Side-chain requirements of a minibinder for a helix-turn-helix domain protein

The target is a helix-turn-helix domain protein from an unclassified Synechococcus, and the sequence used may be one domain of it. The site is largely helical, with an adjoining loop and a short stretch of strand.

Target sequence: MRHDLNLLIEKSPESVSPWIPPRELARLLGVTSQTITAYRNDGRFRSSSTRAIKRGQRTDWEYHRQDAIADVRGLV

Starting minibinder, 74 residues: MGEEEFSAMVTGNDEDIAEDWLDEFGSAAEARADVRRGMLRDGLSEESAAKYGEFWARLYRRVLRERRRARRRR

Here is the predicted structure of the unmutated complex.
């Protein structure tokens, strides 16, 4: 049996982004996507927990999977 | 809220949500009520739920106007 550890090591974080769209964050927190918009606008997230993605004339927001959850749950 | 503040808050994610609502709600008032109920359920204050209910109602009306305008250009 070959070592599964080598497969895990070769799957670098660069191939799996920790940045998720608001729909996925809402799902993980058990809230509506509309609530994620409220959290962002009300300053609930640290600046490092969010990023803006420019898609032509449109701007979308993404959230760091672990850090955004910690911000909402008060685990700072 | 003013146009600049509203435009700064709106994201493409929000526009997609509002467009889906045009097929589910018959009015901005229904959308406002749904947002308010959901946000209260999510633990936001009555003040916040009302504020964001107004934001979403305004976005609903905007995307409805855009849909109606597109249909008239056929």
């Amino acid at each position: 049996m070959r070592h599964d550890l080598n497969l895990l090591i070769e799957k670098s974080p660069e191939s799996v982004s920790p940045w998720i769209p608001p729909r996925e964050l809402a799902r993980l927190l058990g809230v509506t996507s509309q609530t994620i918009t409220a959290y962002r606008n009300d300053g609930r997230f640290r600046s490092s927990s969010t990023r803006a993605i420019k898609r032509g004339q449109r701007t979308d927001w993404e959230y760091h999977r672990q850090d955004a959850i910690a911000d909402v749950r008060g685990l700072v | 809220m003013g146009e600049e503040e509203f435009s700064a808050m709106v994201t493409g994610n929000d526009e997609d949500i509002a467009e889906d609502w045009l097929d589910e709600f018959g009015s901005a008032a229904e959308a406002r009520a749904d947002v308010r109920r959901g946000m209260l359920r999510d633990g936001l204050s009555e003040e916040s739920a009302a504020k964001y209910g107004e934001f979403w109602a305004r976005l609903y009306r905007r995307v409805l106007r855009e849909r109606r305008r597109a249909r008239r250009r056929r």

All structures here are computed rather than measured, so every effect on binding should be read as a prediction. Each variant is built from and compared with the reference, meaning the best design so far.

The first variant puts asparagine in place of Ser48, a residue of binder helix 4 that grazes target Asp42. The swap is predicted to be harmless. Asn48 hydrogen-bonds to that aspartate without evident benefit, so the starting design remains the reference.

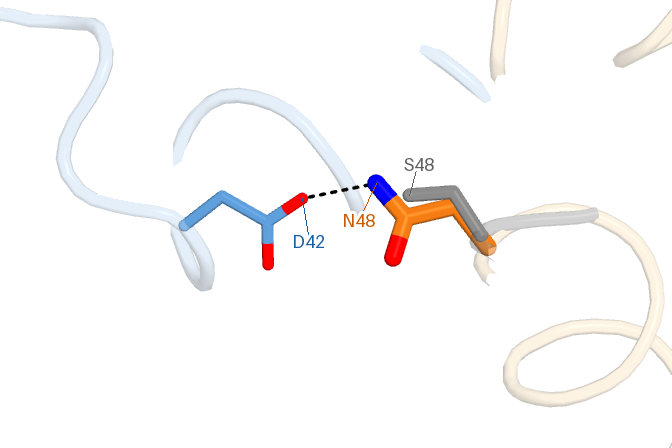
Binder Ser48 (gray, old) and asparagine (orange, new) beside Asp42 (blue, target). Throughout, dashed lines are the polar contacts of just the one model drawn; the description keeps to bonds found in a majority of the models.

In helix 3, leucine is tried in place of Met39, which rests against target Gln34. Predicted binding is stronger, and this becomes the reference. Leu39 contacts both Gln34 and Thr35 of the target, suggesting that a compact, branched hydrophobe fits this surface better than flexible methionine.

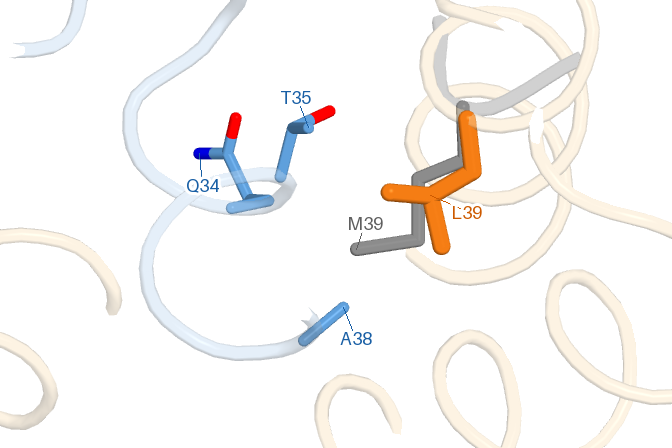
Leucine in place of Met39, with target Gln34, Thr35 and Ala38.

Histidine in place of Phe55 alters a helix 4 residue that only brushes target Thr37. The swap is expected to hurt greatly. His55 makes no lasting target contact, but so small a loss explains little; phenylalanine may instead support the binder's own core.

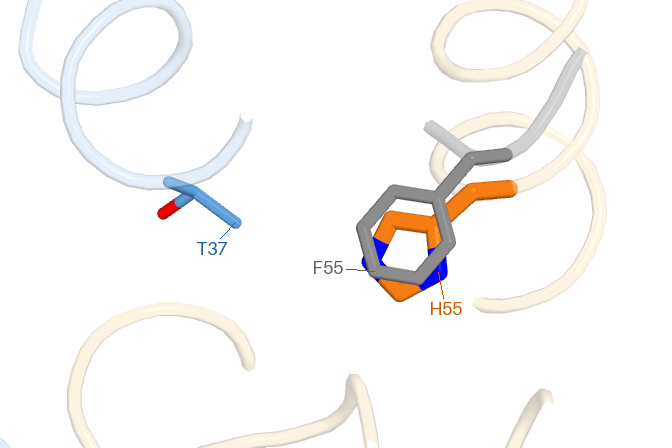
Histidine in place of Phe55, with target Thr37.

The next variant combines tyrosine in place of both Asn13 and Ile17, tryptophan in place of Asp16 (all in helix 2), and threonine in place of Tyr52 (helix 4). In the reference, Asn13 touches target Pro22, Asp60 and Trp61, Asp16 forms a salt bridge with target Arg58, Ile17 grazes target Ser33 and Gln34, and Tyr52 covers target Ala38, Asn41 and Asp42. Predicted binding is much weaker. The new tyrosines hydrogen-bond to target Glu62 and Gln34, but Trp16 finds no steady partner and Thr52 keeps only target Ala38. No single swap can be blamed.

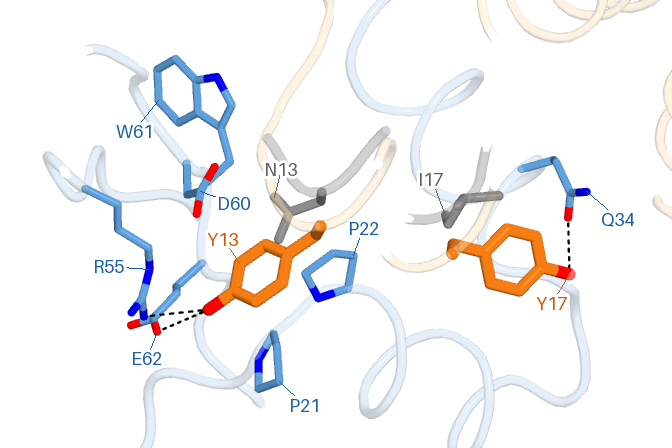
Tyrosines in place of Asn13 and Ile17, with target residues including Pro22, Gln34 and Glu62.

Serine in place of Gly12 adds a side chain where the helix 2 backbone hydrogen-bonds to target Thr59 and Asp60. This is predicted to be harmful. Ser12 leans on target Arg58 and loses the bond to Thr59, perhaps because it cannot approach the strand as closely.

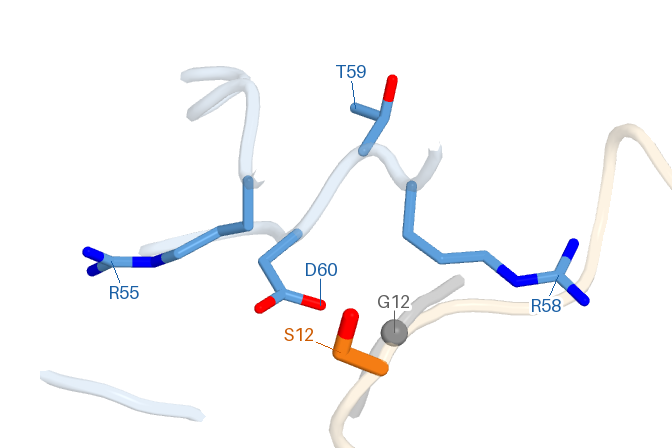
Serine in place of Gly12, with target Arg58, Thr59 and Asp60.

Another variant has glutamine in place of Leu39, tyrosine in place of Arg41, tryptophan in place of binder Asp42 and asparagine in place of Tyr52. Leu39 and Tyr52 lie against the target helix, Arg41 skims target Thr32, and binder Asp42 hydrogen-bonds to target Thr32 and Thr35. The set is expected to hurt severely. The binder can no longer be placed reliably, so its new contacts are unknown; removing several anchors together is a plausible cause.

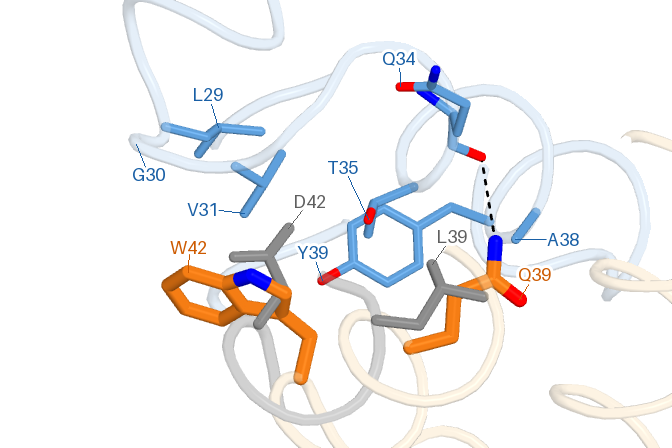
Tryptophan in place of binder Asp42 and glutamine in place of Leu39, with target residues including Val31, Gln34 and Thr35.

Methionine in place of Asp16, phenylalanine in place of both Leu39 and Tyr52, and isoleucine in place of Phe55 together alter contacts with target Arg58 and the target helix from Gln34 to Asp42. Predicted binding is far weaker. Both phenylalanines preserve the packing, but the hydrogen bond to target Asp42 disappears, and binder Glu15 takes over the salt bridge from position 16. The polar changes may matter, though the loss of Phe55 could also account for the result.

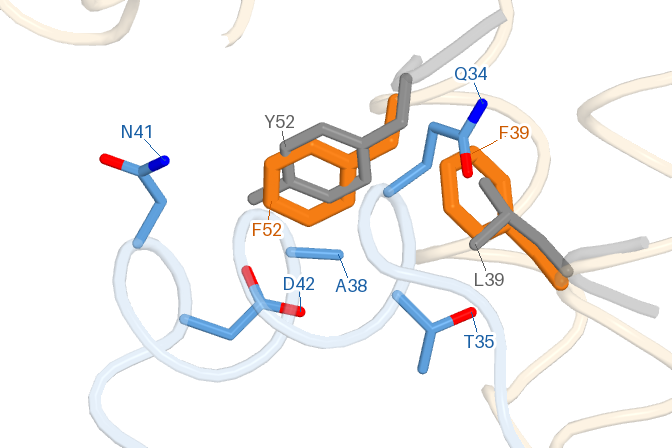
Phenylalanines in place of Tyr52 and Leu39, with target Gln34, Thr35, Ala38, Asn41 and Asp42.

Methionine is next tried in place of Asn13, which touches target Pro22 and hydrogen-bonds with target Asp60 and Trp61. It is predicted to be very harmful. Met13 only skims target Thr37, Thr59 and Asp60, so a long nonpolar chain seems ill suited to this spot.

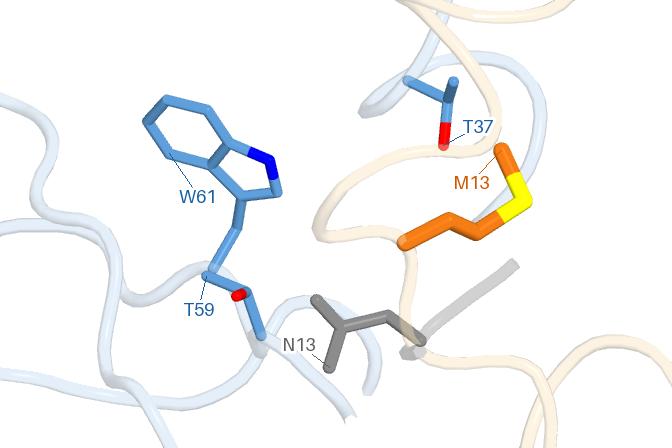
Methionine in place of Asn13, with the old binder overlaid on the new pose near target Thr37, Thr59 and Trp61.

Serine in place of Trp21 removes a helix 2 ring that lies against target Gln34. Predicted binding is weaker. Ser21 has no steady target contact, and several polar links elsewhere lapse, suggesting that the large ring helps seat the whole binder.

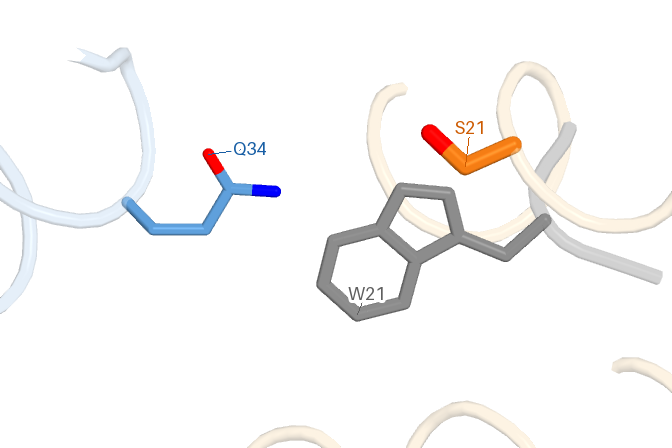
Serine in place of Trp21, with target Gln34.

Methionine in place of Tyr52 exchanges the ring that covers target Ala38 and Asn41 and hydrogen-bonds to target Asp42. This is expected to hurt badly. Met52 settles on target Thr37 and Ala38, and binder Lys51 loses its salt bridge to target Asp42. Tyrosine probably holds this end of the interface together.

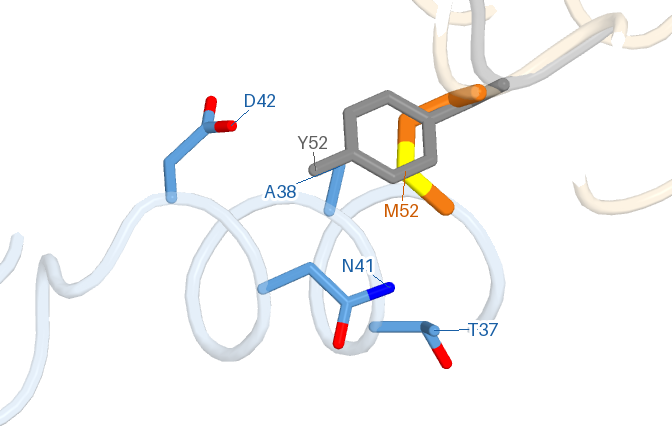
Methionine in place of Tyr52, with target Thr37, Ala38, Asn41 and Asp42.

Aspartate in place of Asn13 changes the charge beside target Pro22, Asp60 and Trp61 while keeping the shape. The swap is predicted to be helpful and joins the reference. Asp13 retains the Pro22 contact and the bond from its backbone to Asp60, despite their like charges. Attraction to nearby target Arg23 may outweigh that repulsion, although this model shows no such contact.

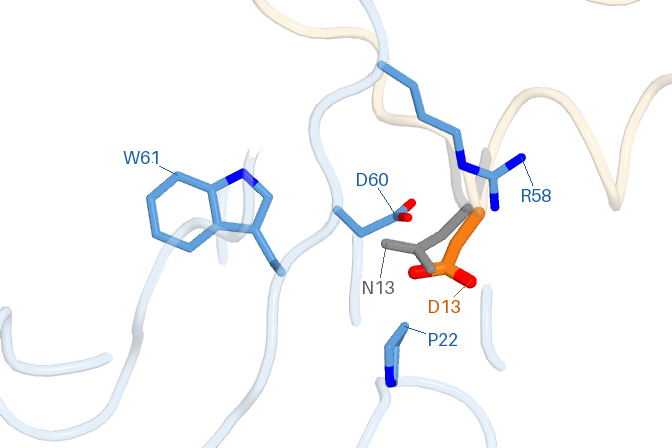
Aspartate in place of Asn13, with target Pro22, Arg58, Asp60 and Trp61.

Leucine in place of Thr11 enlarges a binder loop residue that rests on target Trp61. Predicted binding is much weaker. Leu11 touches target Arg40 and Thr59 as well, but binder Gly12 loses its bond to target Asp60. The added bulk may displace the neighboring backbone.

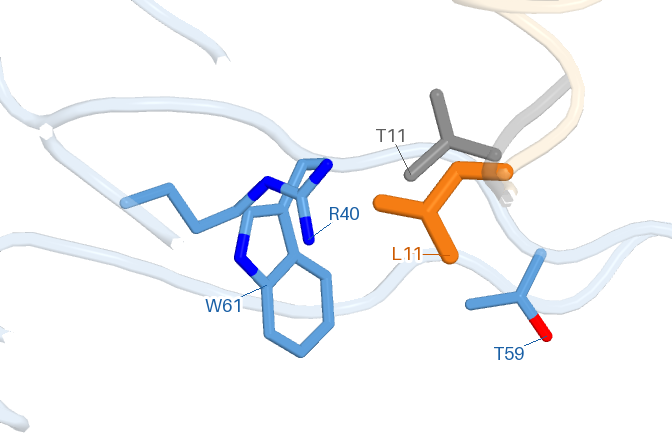
Leucine in place of Thr11, with target Arg40, Thr59 and Trp61.

Lysine in place of Asp13 reverses the charge next to target Pro22 and Asp60. It is expected to hurt. Lys13 keeps the backbone bond to Asp60 but comes close to target Arg23, which probably repels it.

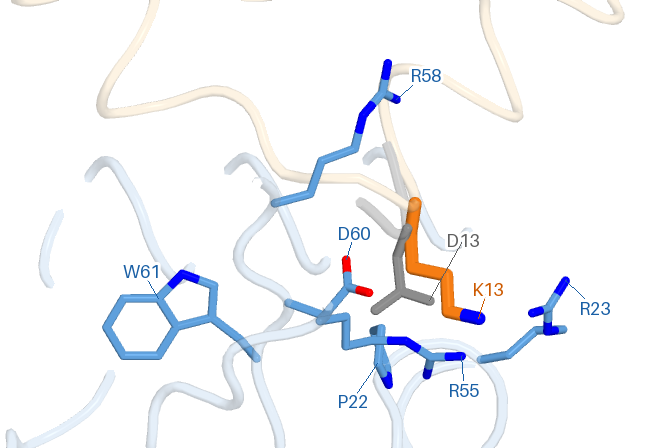
Lysine in place of Asp13, with target residues including Pro22, Arg23 and Asp60.

In helix 1, glutamine is tried in place of Met9, which touches target Asn41. The swap is predicted to be harmless and is not carried forward. Gln9 keeps that contact and its backbone bonds to target Arg40, so side-chain polarity seems to matter little here.

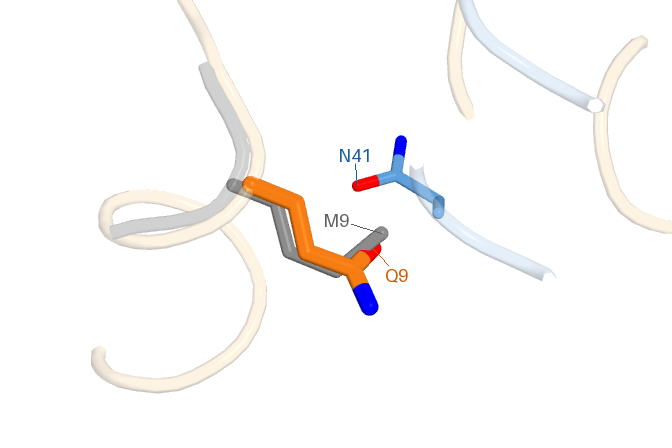
Glutamine in place of Met9, with target Asn41.

Proline in place of Leu39 changes the residue facing target Gln34 and Thr35. This is predicted to be strongly harmful. Pro39 reaches only Gln34 and, lacking a backbone amide hydrogen, probably distorts helix 3.

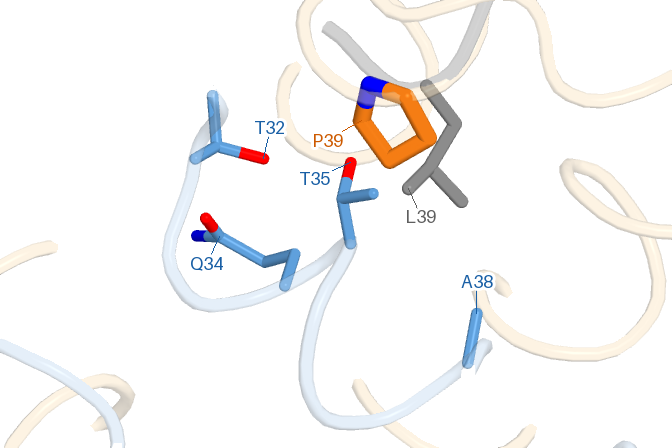
Proline in place of Leu39, with target Thr32, Gln34, Thr35 and Ala38.

Alanine in place of Gly12 adds a methyl group beside the backbone bonds to target Thr59 and Asp60. Predicted binding is weaker. Ala12 touches target Arg58 and keeps the Thr59 bond, but neither it nor binder Asp13 bonds to Asp60. As with serine, even a small side chain appears to crowd the strand.

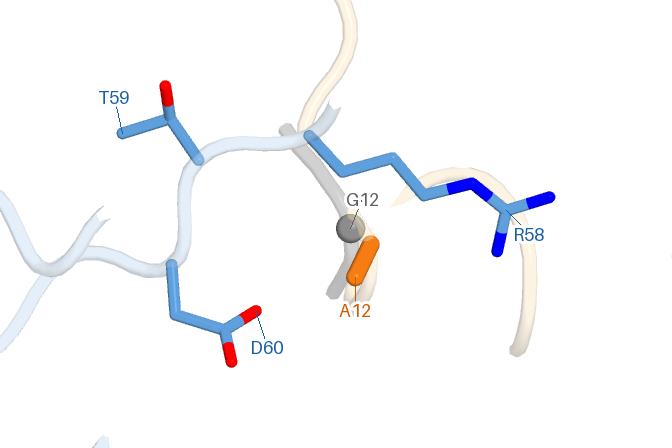
Alanine in place of Gly12, with target Arg58, Thr59 and Asp60.

Lysine in place of Tyr52 brings a positive charge to the position facing target Ala38, Asn41 and Asp42. It is expected to hurt greatly. Lys52 touches Ala38 and forms a salt bridge with target Asp42, while binder Lys51 loses its own. Trading one bridge for another apparently cannot make up for the ring's broad packing.

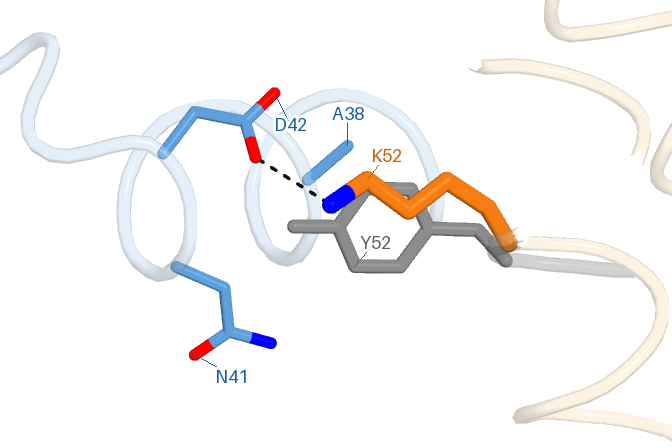
Lysine in place of Tyr52, with target Ala38, Asn41 and Asp42.

A further variant has serine in place of Thr11, glutamate in place of Asp20 (helix 2), tyrosine in place of Asp34 (helix 3) and phenylalanine in place of Trp56 (helix 4). Thr11 touches target Trp61, Trp56 touches target Gln34 and Thr37, and neither aspartate has a steady target partner. Predicted binding is stronger, and all four swaps enter the reference. Phe56 keeps the tryptophan's contacts, Ser11 and Tyr34 only graze the target, and Glu20 stays clear. Binder Met9, Asp14 and Val35 gain contacts with target Asn41, Thr37 and Gln34, respectively, suggesting a small resettling that cannot be credited to any one swap.

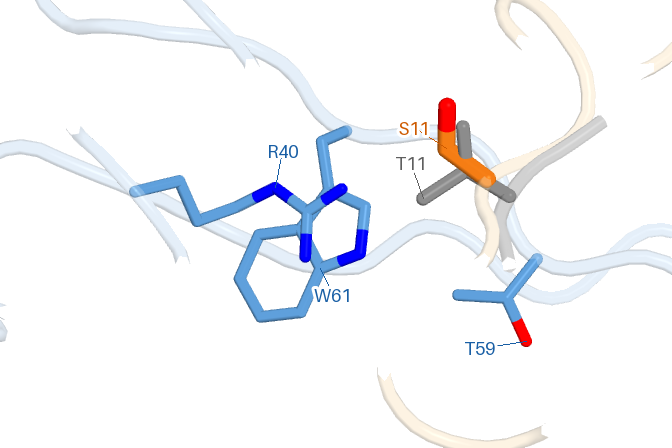
Serine in place of Thr11, with target Arg40, Thr59 and Trp61.

This last variant is the best overall, with predicted binding far stronger than at the start and a confidently modeled interface. It carries Ser11, Asp13, Glu20, Tyr34, Leu39 and Phe56.

Final sequence: MGEEEFSAMVSGDDEDIAEEWLDEFGSAAEARAYVRRGLLRDGLSEESAAKYGEFFARLYRRVLRERRRARRRR

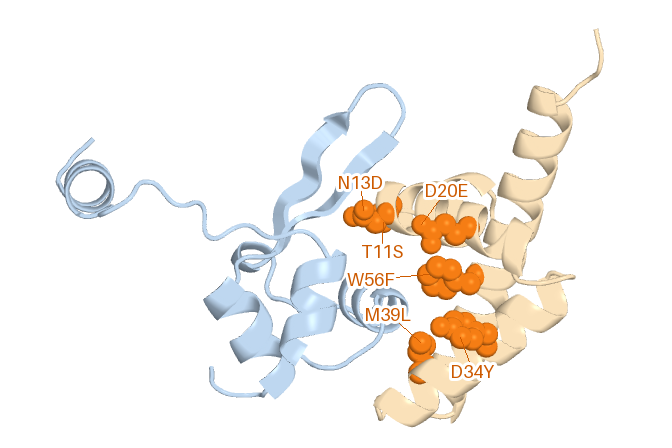
The final complex, with the target pale blue, the binder pale orange and side chains that differ from the start as orange spheres.

Along the target strand, the predictions favor a close backbone approach, with glycine at binder position 12 and a small residue at 11. Position 13 does best with a short polar side chain, especially aspartate, which pairs with target Arg23 in the final model. Binder Asp14 and Asp16 likewise pair with target Arg40 and Arg58, and binder Asp42 bonds to target Thr32 and Thr35, though none of these three is tested alone.

Against the target helix, the predictions favor tryptophan at binder position 21, leucine at 39 and tyrosine at 52, supported by phenylalanine at 55 and an aromatic ring at 56. Positions 9 and 48 tolerate the polar swaps tried. The models argue against added bulk at 11 or 12, a long or positive side chain at 13, proline at 39 and the loss of Tyr52, even when the replacement makes new contacts of its own.